Biochemist: The target is a DUF985 domain-containing protein.

Target sequence: MKILLLFLVGALLLRAAPPTPADPRARELISTLQLDYLPGESGYFGLLGRSAQTVEQAGRQLAAQSRIHYLLTAEAPVNYLHWLASDDTHILLEGGPVDYFIFHPGGTVDRVTLGPDVAAGQQRVVAIPGGCWKALRLHPGAGYVLLVNVLSPEWTPDRVKIGAGEEFLQQYTDRAPWATAATLRELIGPNFRP

Starting minibinder: MTNKELIKELVKFKINEARQKKLLEIVDSMEIEDIEEVKEKLKENPNSPLARALYKARPQAFYYKEDWEEIFGEENDALELLDEIFY

Here is the predicted structure of the unmutated complex.
Amino acid sequence: MKILLLFLVGALLLRAAPPTPADPRARELISTLQLDYLPGESGYFGLLGRSAQTVEQAGRQLAAQSRIHYLLTAEAPVNYLHWLASDDTHILLEGGPVDYFIFHPGGTVDRVTLGPDVAAGQQRVVAIPGGCWKALRLHPGAGYVLLVNVLSPEWTPDRVKIGAGEEFLQQYTDRAPWATAATLRELIGPNFRP
Amino acid sequence: MTNKELIKELVKFKINEARQKKLLEIVDSMEIEDIEEVKEKLKENPNSPLARALYKARPQAFYYKEDWEEIFGEENDALELLDEIFY
Repeated sequence: MKILLLFLVGALLLRAAPPTPADPRARELISTLQLDYLPGESGYFGLLGRSAQTVEQAGRQLAAQSRIHYLLTAEAPVNYLHWLASDDTHILLEGGPVDYFIFHPGGTVDRVTLGPDVAAGQQRVVAIPGGCWKALRLHPGAGYVLLVNVLSPEWTPDRVKIGAGEEFLQQYTDRAPWATAATLRELIGPNFRP
Repeated sequence: MTNKELIKELVKFKINEARQKKLLEIVDSMEIEDIEEVKEKLKENPNSPLARALYKARPQAFYYKEDWEEIFGEENDALELLDEIFY
């Protein structure tokens, strides 16, 4: 019984929202845009809408695209590793910078920065092809980042994977100098599946 | 649960109290006896607060699966209703 209680408390903590942001603009954005925390993946989202047009995907009709606001804060700075079947376009609205860690099905890896300083090589728009794994990490010292995600086709739960395990590590460890096992485990975060 | 009862629970699930109140007022004003009427209204206004709340419920069910099952059960009439409304 005591071991079960500790397990339940641990599971509850993994699902709890992070502390209220210290950054006043982050608090304002969460309130005014009515953003909701995403347990597991982390970060906050608010639905903007979806296309009235549809596309056929493996015998089912999906909206041609869906759109959300997405926010990371200093208190929850990592959007943990996940896989999307759809093409995913991220557009900076304010704040940042934030790093993207992108893992391609063929085994290559990329790191790009979404942010306002184009002269420093930051990008205001990042596109991630469908079938990639990705994670985001807000830069230290940034209070928040607000962006728009556009998925083409729309988000559905059967076309998303959250978390990874040893197979992912075997495929991507050391594929770039930054892609150490420790870093990959940090990006997977609480969603590591042994 | 009736379709109206299910829709009321869907618009409450993991949504802040002020948004719930506004959404429930909208739902209470509707004649939710015929799902085709709901589908038609959502098709006319696909980005309305009600349409967004109902469409968002499926991601919320995914992220909060245990809490969802506590309210809606393992046999998931609410997810079937969402599929009927949107697909």

All structures and effects discussed here are computed predictions, with no binding measurements behind them.

What does R52K do to the binder?

Structural biologist: It is expected to help, and this variant becomes the current lead. The starting design has no reliable placement on the target. The new K52, in helix 4, only grazes target L47, so the contacts don't explain the gain.

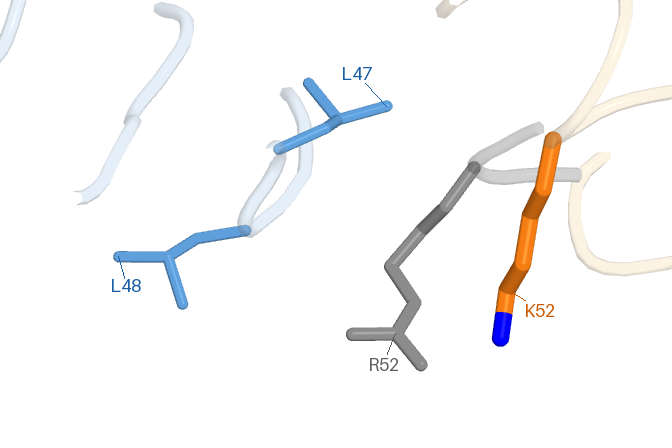
R52K is shown near target L47 and L48, with the old side chain gray, the new one orange and target residues blue. Dashes in these pictures mark polar contacts in a single prediction; the text counts only contacts that most of the models share.

Biochemist: What about P59M?

Structural biologist: The modelled interaction gets much stronger, and the mutation is kept. Both side chains rest against target F45 and W155. Methionine may fit these aromatic rings better, and removing proline may steady helix 4. Elsewhere, binder P46 gains contact with target A52, N47 hydrogen-bonds to the target's R50 backbone, and Y87 shifts its hydrogen bond from target E154 to the W155 backbone.

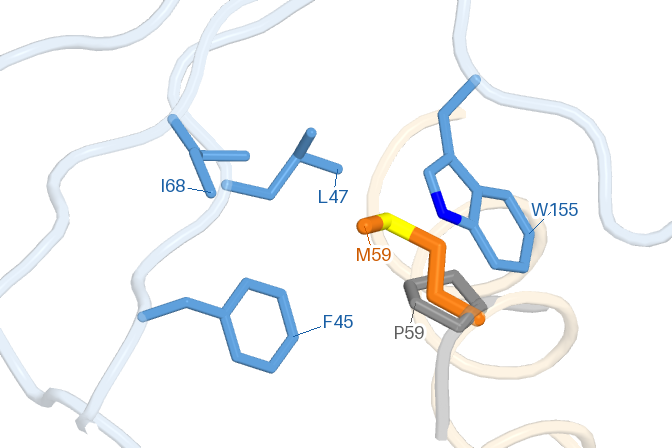
P59M is shown with target F45, L47, I68 and W155.

Biochemist: And R19K, in helix 2?

Structural biologist: Little change is predicted, so the current lead stays. Either residue hydrogen-bonds to target Q34. Lysine gives up arginine's packing there, while binder N16 picks up a hydrogen bond to the same glutamine.

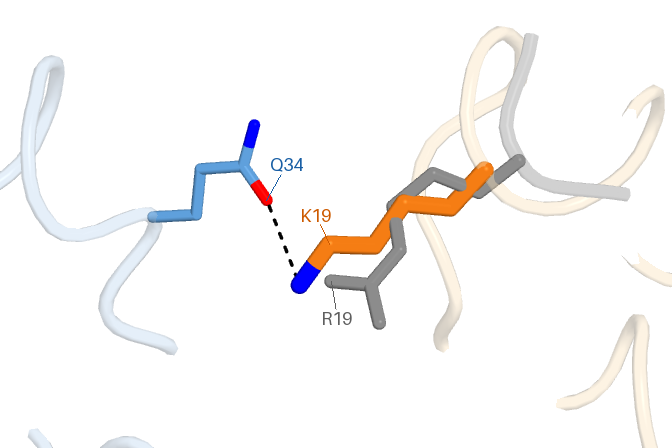
R19K is shown with target Q34.

Biochemist: How does M59H+F62M+Y63L fare?

Structural biologist: It is expected to hurt badly and is dropped. In the current lead, M59 lies against target F45 and W155, F62 covers target W155, P157, V160 and I162, and Y63 meets target L38 and I162 while hydrogen-bonding to E41. The variant cannot be placed with confidence. Disrupting this largely hydrophobic patch is the likely cause, though no single mutation can be blamed.

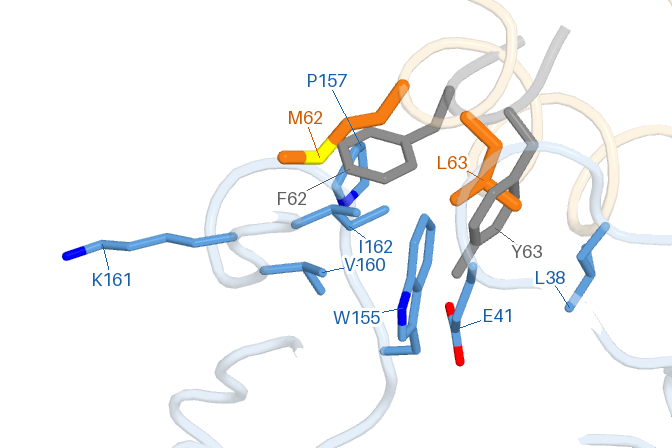
F62M+Y63L is shown with target residues including L38, E41, W155 and I162.

Biochemist: What happens with E66D?

Structural biologist: The modelled interaction gets weaker, so glutamate stays. From helix 5, E66 packs against target R15 and forms a salt bridge with it. Aspartate keeps the charge but hardly reaches that arginine, probably because it is one carbon shorter.

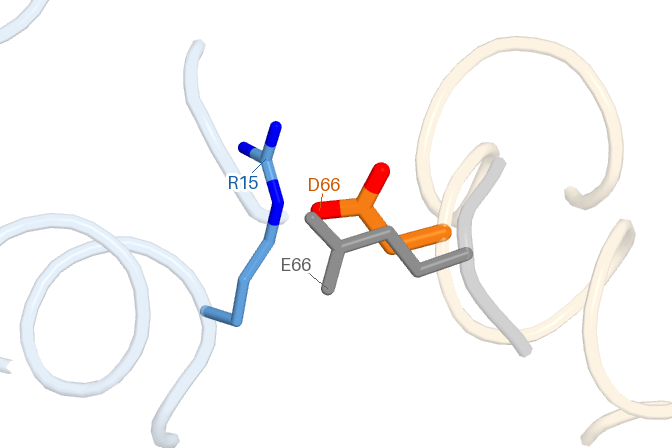
E66D is shown with target R15.

Biochemist: And R58M+Q60L+D67K?

Structural biologist: Together they are expected to help, and all three join the current lead. M58 keeps the contact with target P157 and adds target L4. L60 sits against target F45, as glutamine did. K67 loses aspartate's salt bridge to target R15 and finds no lasting partner. A more hydrophobic helix 4 may outweigh that loss, but this variant doesn't separate the effects.

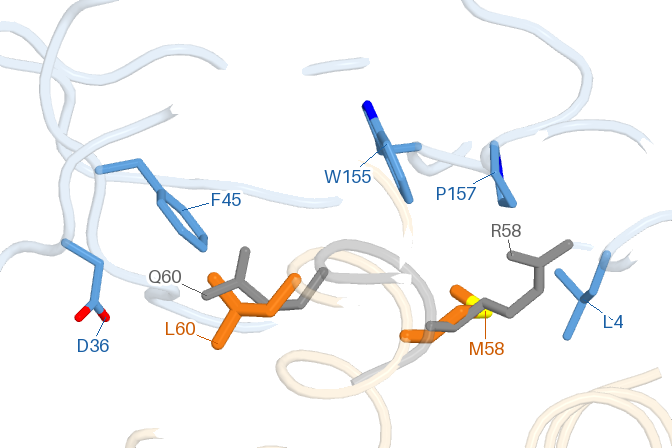
R58M+Q60L is shown with target residues including L4, F45 and P157.

Biochemist: What does Y55Q do?

Structural biologist: The modelled interaction gets far weaker, and tyrosine stays. From helix 4, Y55 nestles against target L47, R50 and S66 and hydrogen-bonds to target E154 and the W155 backbone. Glutamine retains only the L47 and R50 contacts, suggesting that it lacks the bulk and reach this site needs.

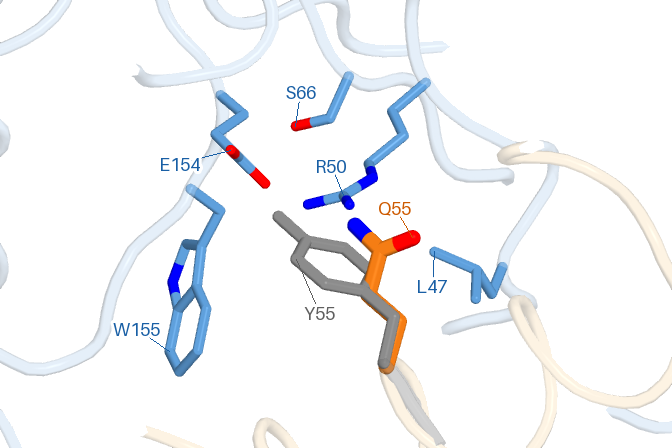
Y55Q is shown with target L47, R50, S66, E154 and W155.

Biochemist: How about Y87V, at the binder's C-terminus?

Structural biologist: That is expected to hurt and isn't kept. Y87 lies against target R60, L62, E154 and T156, with a hydrogen bond to E154. Valine, small and without a hydroxyl, touches target I3 instead. New contacts elsewhere apparently don't compensate.

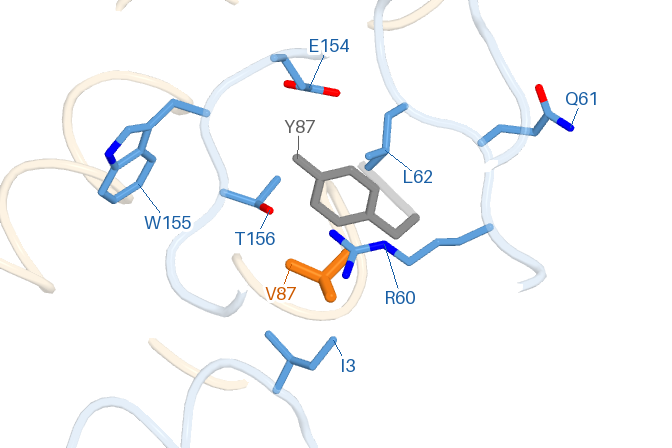
Y87V is shown with target residues including I3, R60, L62 and E154.

Biochemist: And K52L?

Structural biologist: The modelled interaction is about the same, so K52 remains. Leucine preserves the packing against target L47 but loses the hydrogen bond to the target's L48 backbone, which suggests that bond contributes little.

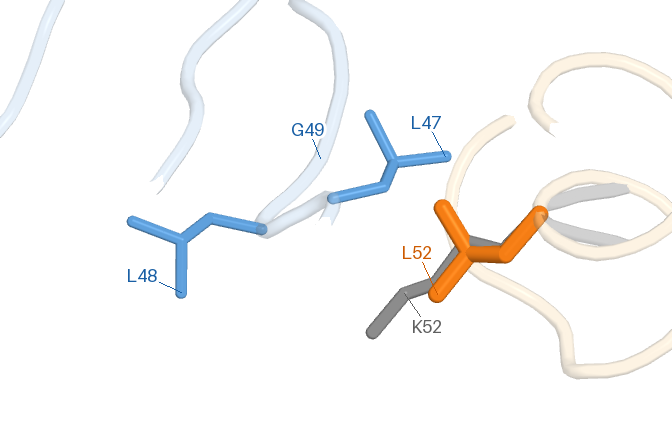
K52L is shown with target L47, L48 and G49.

Biochemist: What comes of N47Q+Y63V?

Structural biologist: This pair is expected to hurt greatly and is set aside. In the loop before helix 4, Q47 keeps the hydrogen bond to the target's R50 backbone but loses contact with G49. V63 touches target L38 and P39, giving up tyrosine's contacts with I162 and E41, including the hydrogen bond. Losing the ring is a plausible cause, though neither mutation is isolated.

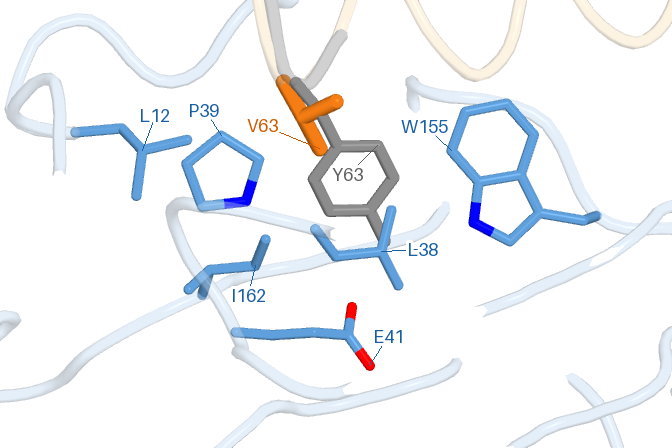
Y63V is shown with target residues including L38, P39, E41 and I162.

Biochemist: What if K52R restores the original arginine?

Structural biologist: It is expected to make little difference, and the current lead stands. Arginine still leans on target L47, without the bond to the L48 backbone. Lysine's earlier advantage therefore seems to depend on the surrounding sequence.

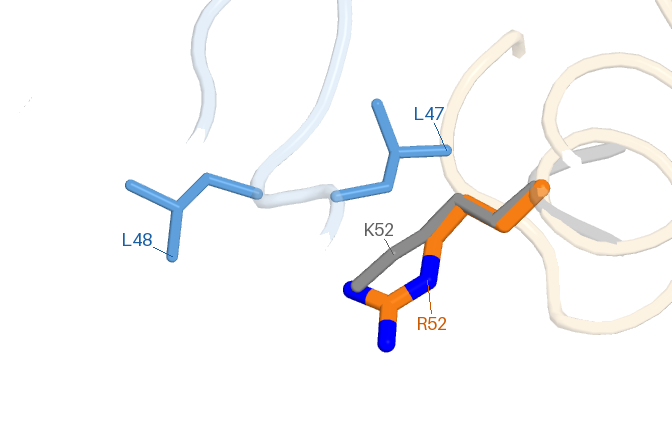
K52R is shown with target L47 and L48.

Biochemist: And the reversal M58R?

Structural biologist: The modelled interaction gets weaker, so methionine stays. Arginine still touches target P157 but loses L4 and brings its positive charge near target R60. Binder Y87 also loses its hydrogen bond to target E154. Repulsion is a reasonable explanation, and the result supports a role for M58 in the earlier triple mutation.

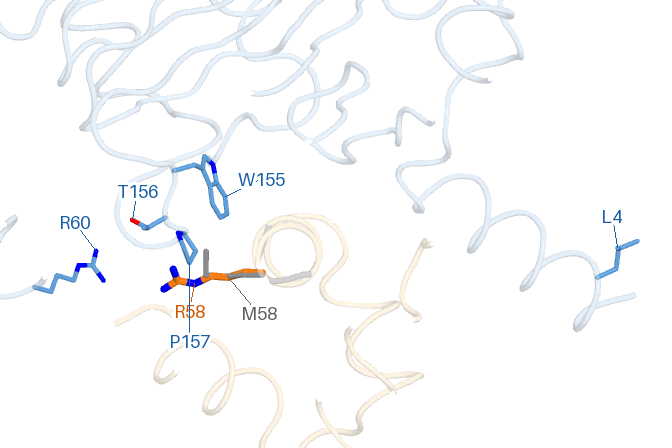
M58R is shown with target residues including L4, R60 and P157.

Biochemist: How does P46Q+Y55N do?

Structural biologist: It is expected to hurt severely, and neither mutation is kept. Q46 trades proline's packing against target A52 for a hydrogen bond to target R50. N55 retains only target L47 from tyrosine's network. That echoes Y55Q, although the loop mutation may contribute too.

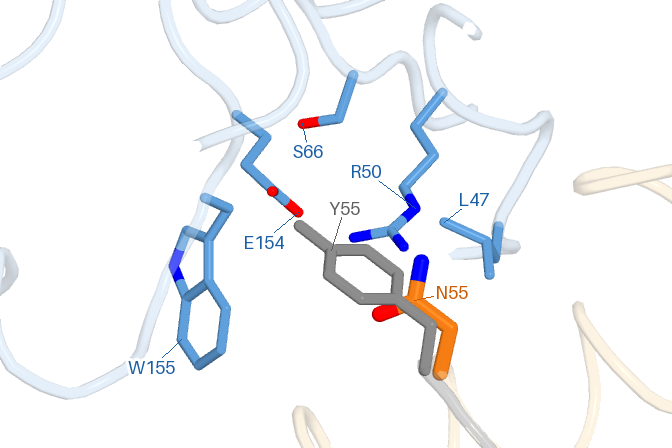
Y55N is shown with target L47, R50, S66, E154 and W155.

Biochemist: What about K56R?

Structural biologist: The prediction hardly moves, so lysine stays. Both residues form a salt bridge with target D36, although arginine loses the contact with target F45. The positive charge may matter more here than the exact shape.

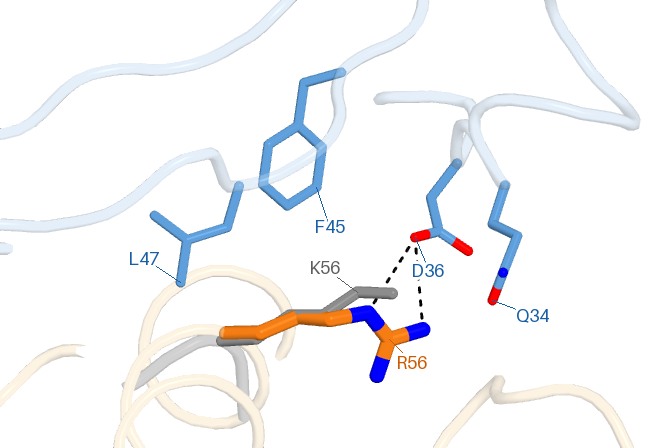
K56R is shown with target Q34, D36, F45 and L47.

Biochemist: And N47T+Y55F?

Structural biologist: The modelled interaction gets weaker, leaving the current lead in place. T47 touches target A52 but loses asparagine's contact with G49 and its bond to the R50 backbone. F55 packs against target L47, R50, E154 and W155, but has no hydroxyl for tyrosine's hydrogen bonds. Either loss could account for the decline.

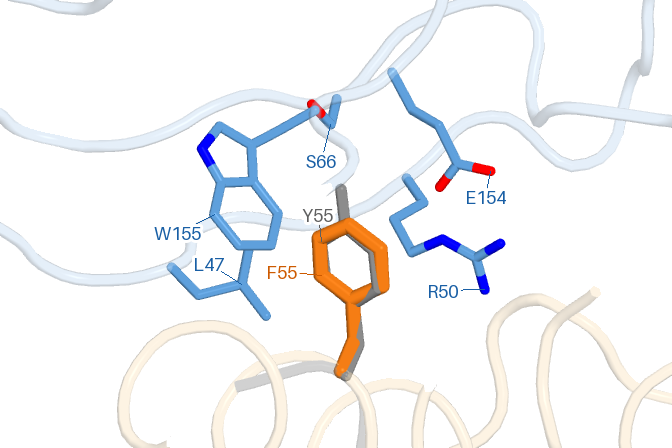
Y55F is shown with target L47, R50, S66, E154 and W155.

Biochemist: What does R19K+K67E do?

Structural biologist: It is expected to help, and both mutations enter the current lead. K19 hydrogen-bonds to target Q34 as arginine did, and neither residue at binder position 67 holds a stable target contact. R19K alone was neutral earlier, which hints at K67E, but the background differs and the contacts don't explain the gain.

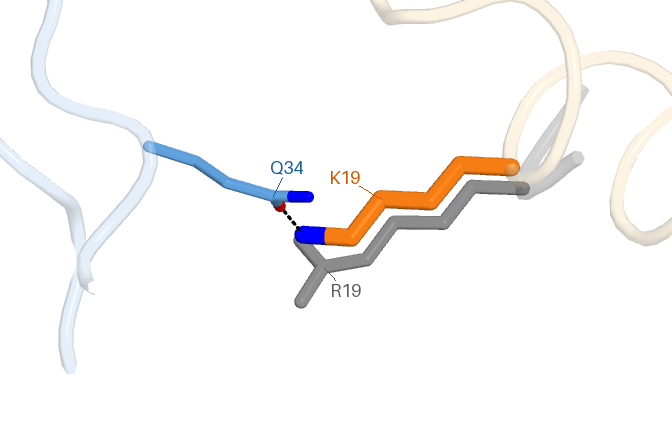
R19K is shown with target Q34.

Biochemist: How does K52L fare in this background?

Structural biologist: The modelled interaction is again essentially unchanged, and lysine stays. Leucine keeps target L47 and forgoes the bond to the L48 backbone, so packing alone appears sufficient.

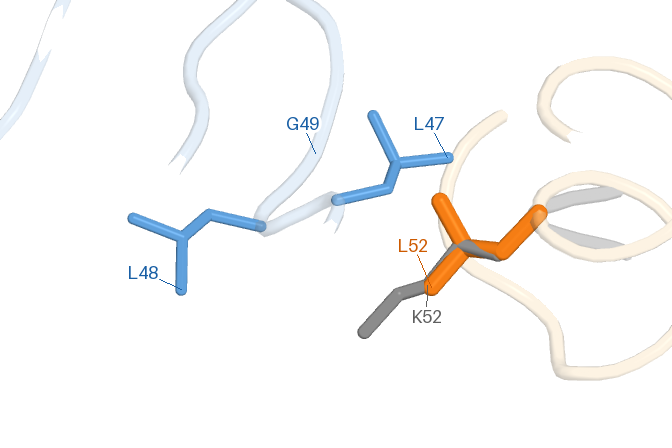
K52L is shown with target L47, L48 and G49.

Biochemist: And K14R+N47L?

Structural biologist: The pair is expected to hurt and is dropped. In a binder loop, R14 turns a glancing contact with target D36 into a salt bridge. The binder's new L47, however, only brushes target R50, losing the backbone hydrogen bond and the G49 contact. That loss may outweigh the bridge, though the two effects aren't separated.

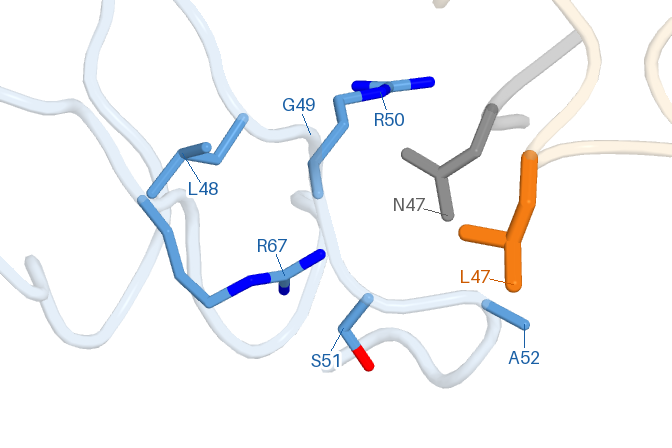
N47L is shown with target residues including G49, R50 and A52.

Biochemist: Which design comes out best overall?

Structural biologist: The one carrying R19K+R52K+R58M+P59M+Q60L+D67E. Its modelled interaction is far stronger than the starting design's, and its interface is predicted with confidence.

Final sequence: MTNKELIKELVKFKINEAKQKKLLEIVDSMEIEDIEEVKEKLKENPNSPLAKALYKAMMLAFYYKEEWEEIFGEENDALELLDEIFY

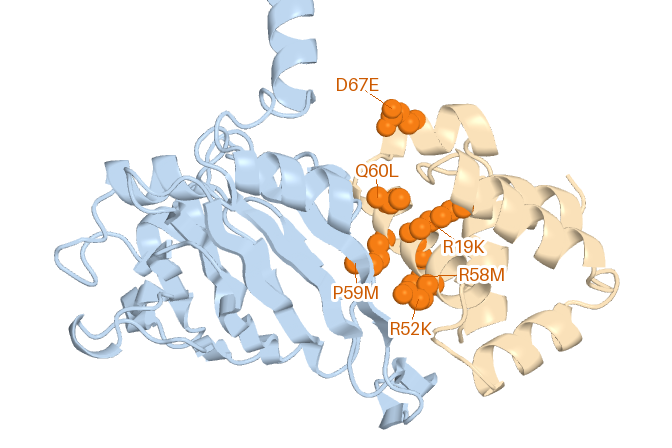
The final complex has the target in pale blue and the binder in pale orange, with side chains that differ from the start as orange spheres.

Biochemist: So what does this target want from a binder?

Structural biologist: The predictions favor a hydrophobic face on helix 4. Binder M58, M59, L60 and F62 cover the target patch formed by F45, W155, P157, V160 and I162. Around it, they favor tyrosines that both pack and hydrogen-bond: Y55 to target E154 and the W155 backbone, Y63 to target E41, and Y87 to target E154.

The preferred polar residues are asparagine at binder position 47 for the target's R50 backbone, a positive side chain at 56 for target D36, and glutamate at 66, long enough to reach target R15. Position 52 tolerates lysine, arginine or leucine once the interface is established.

The predictions argue against proline at 59, arginine at 58 near target R60, aspartate at 66, and smaller side chains in place of the interface aromatics.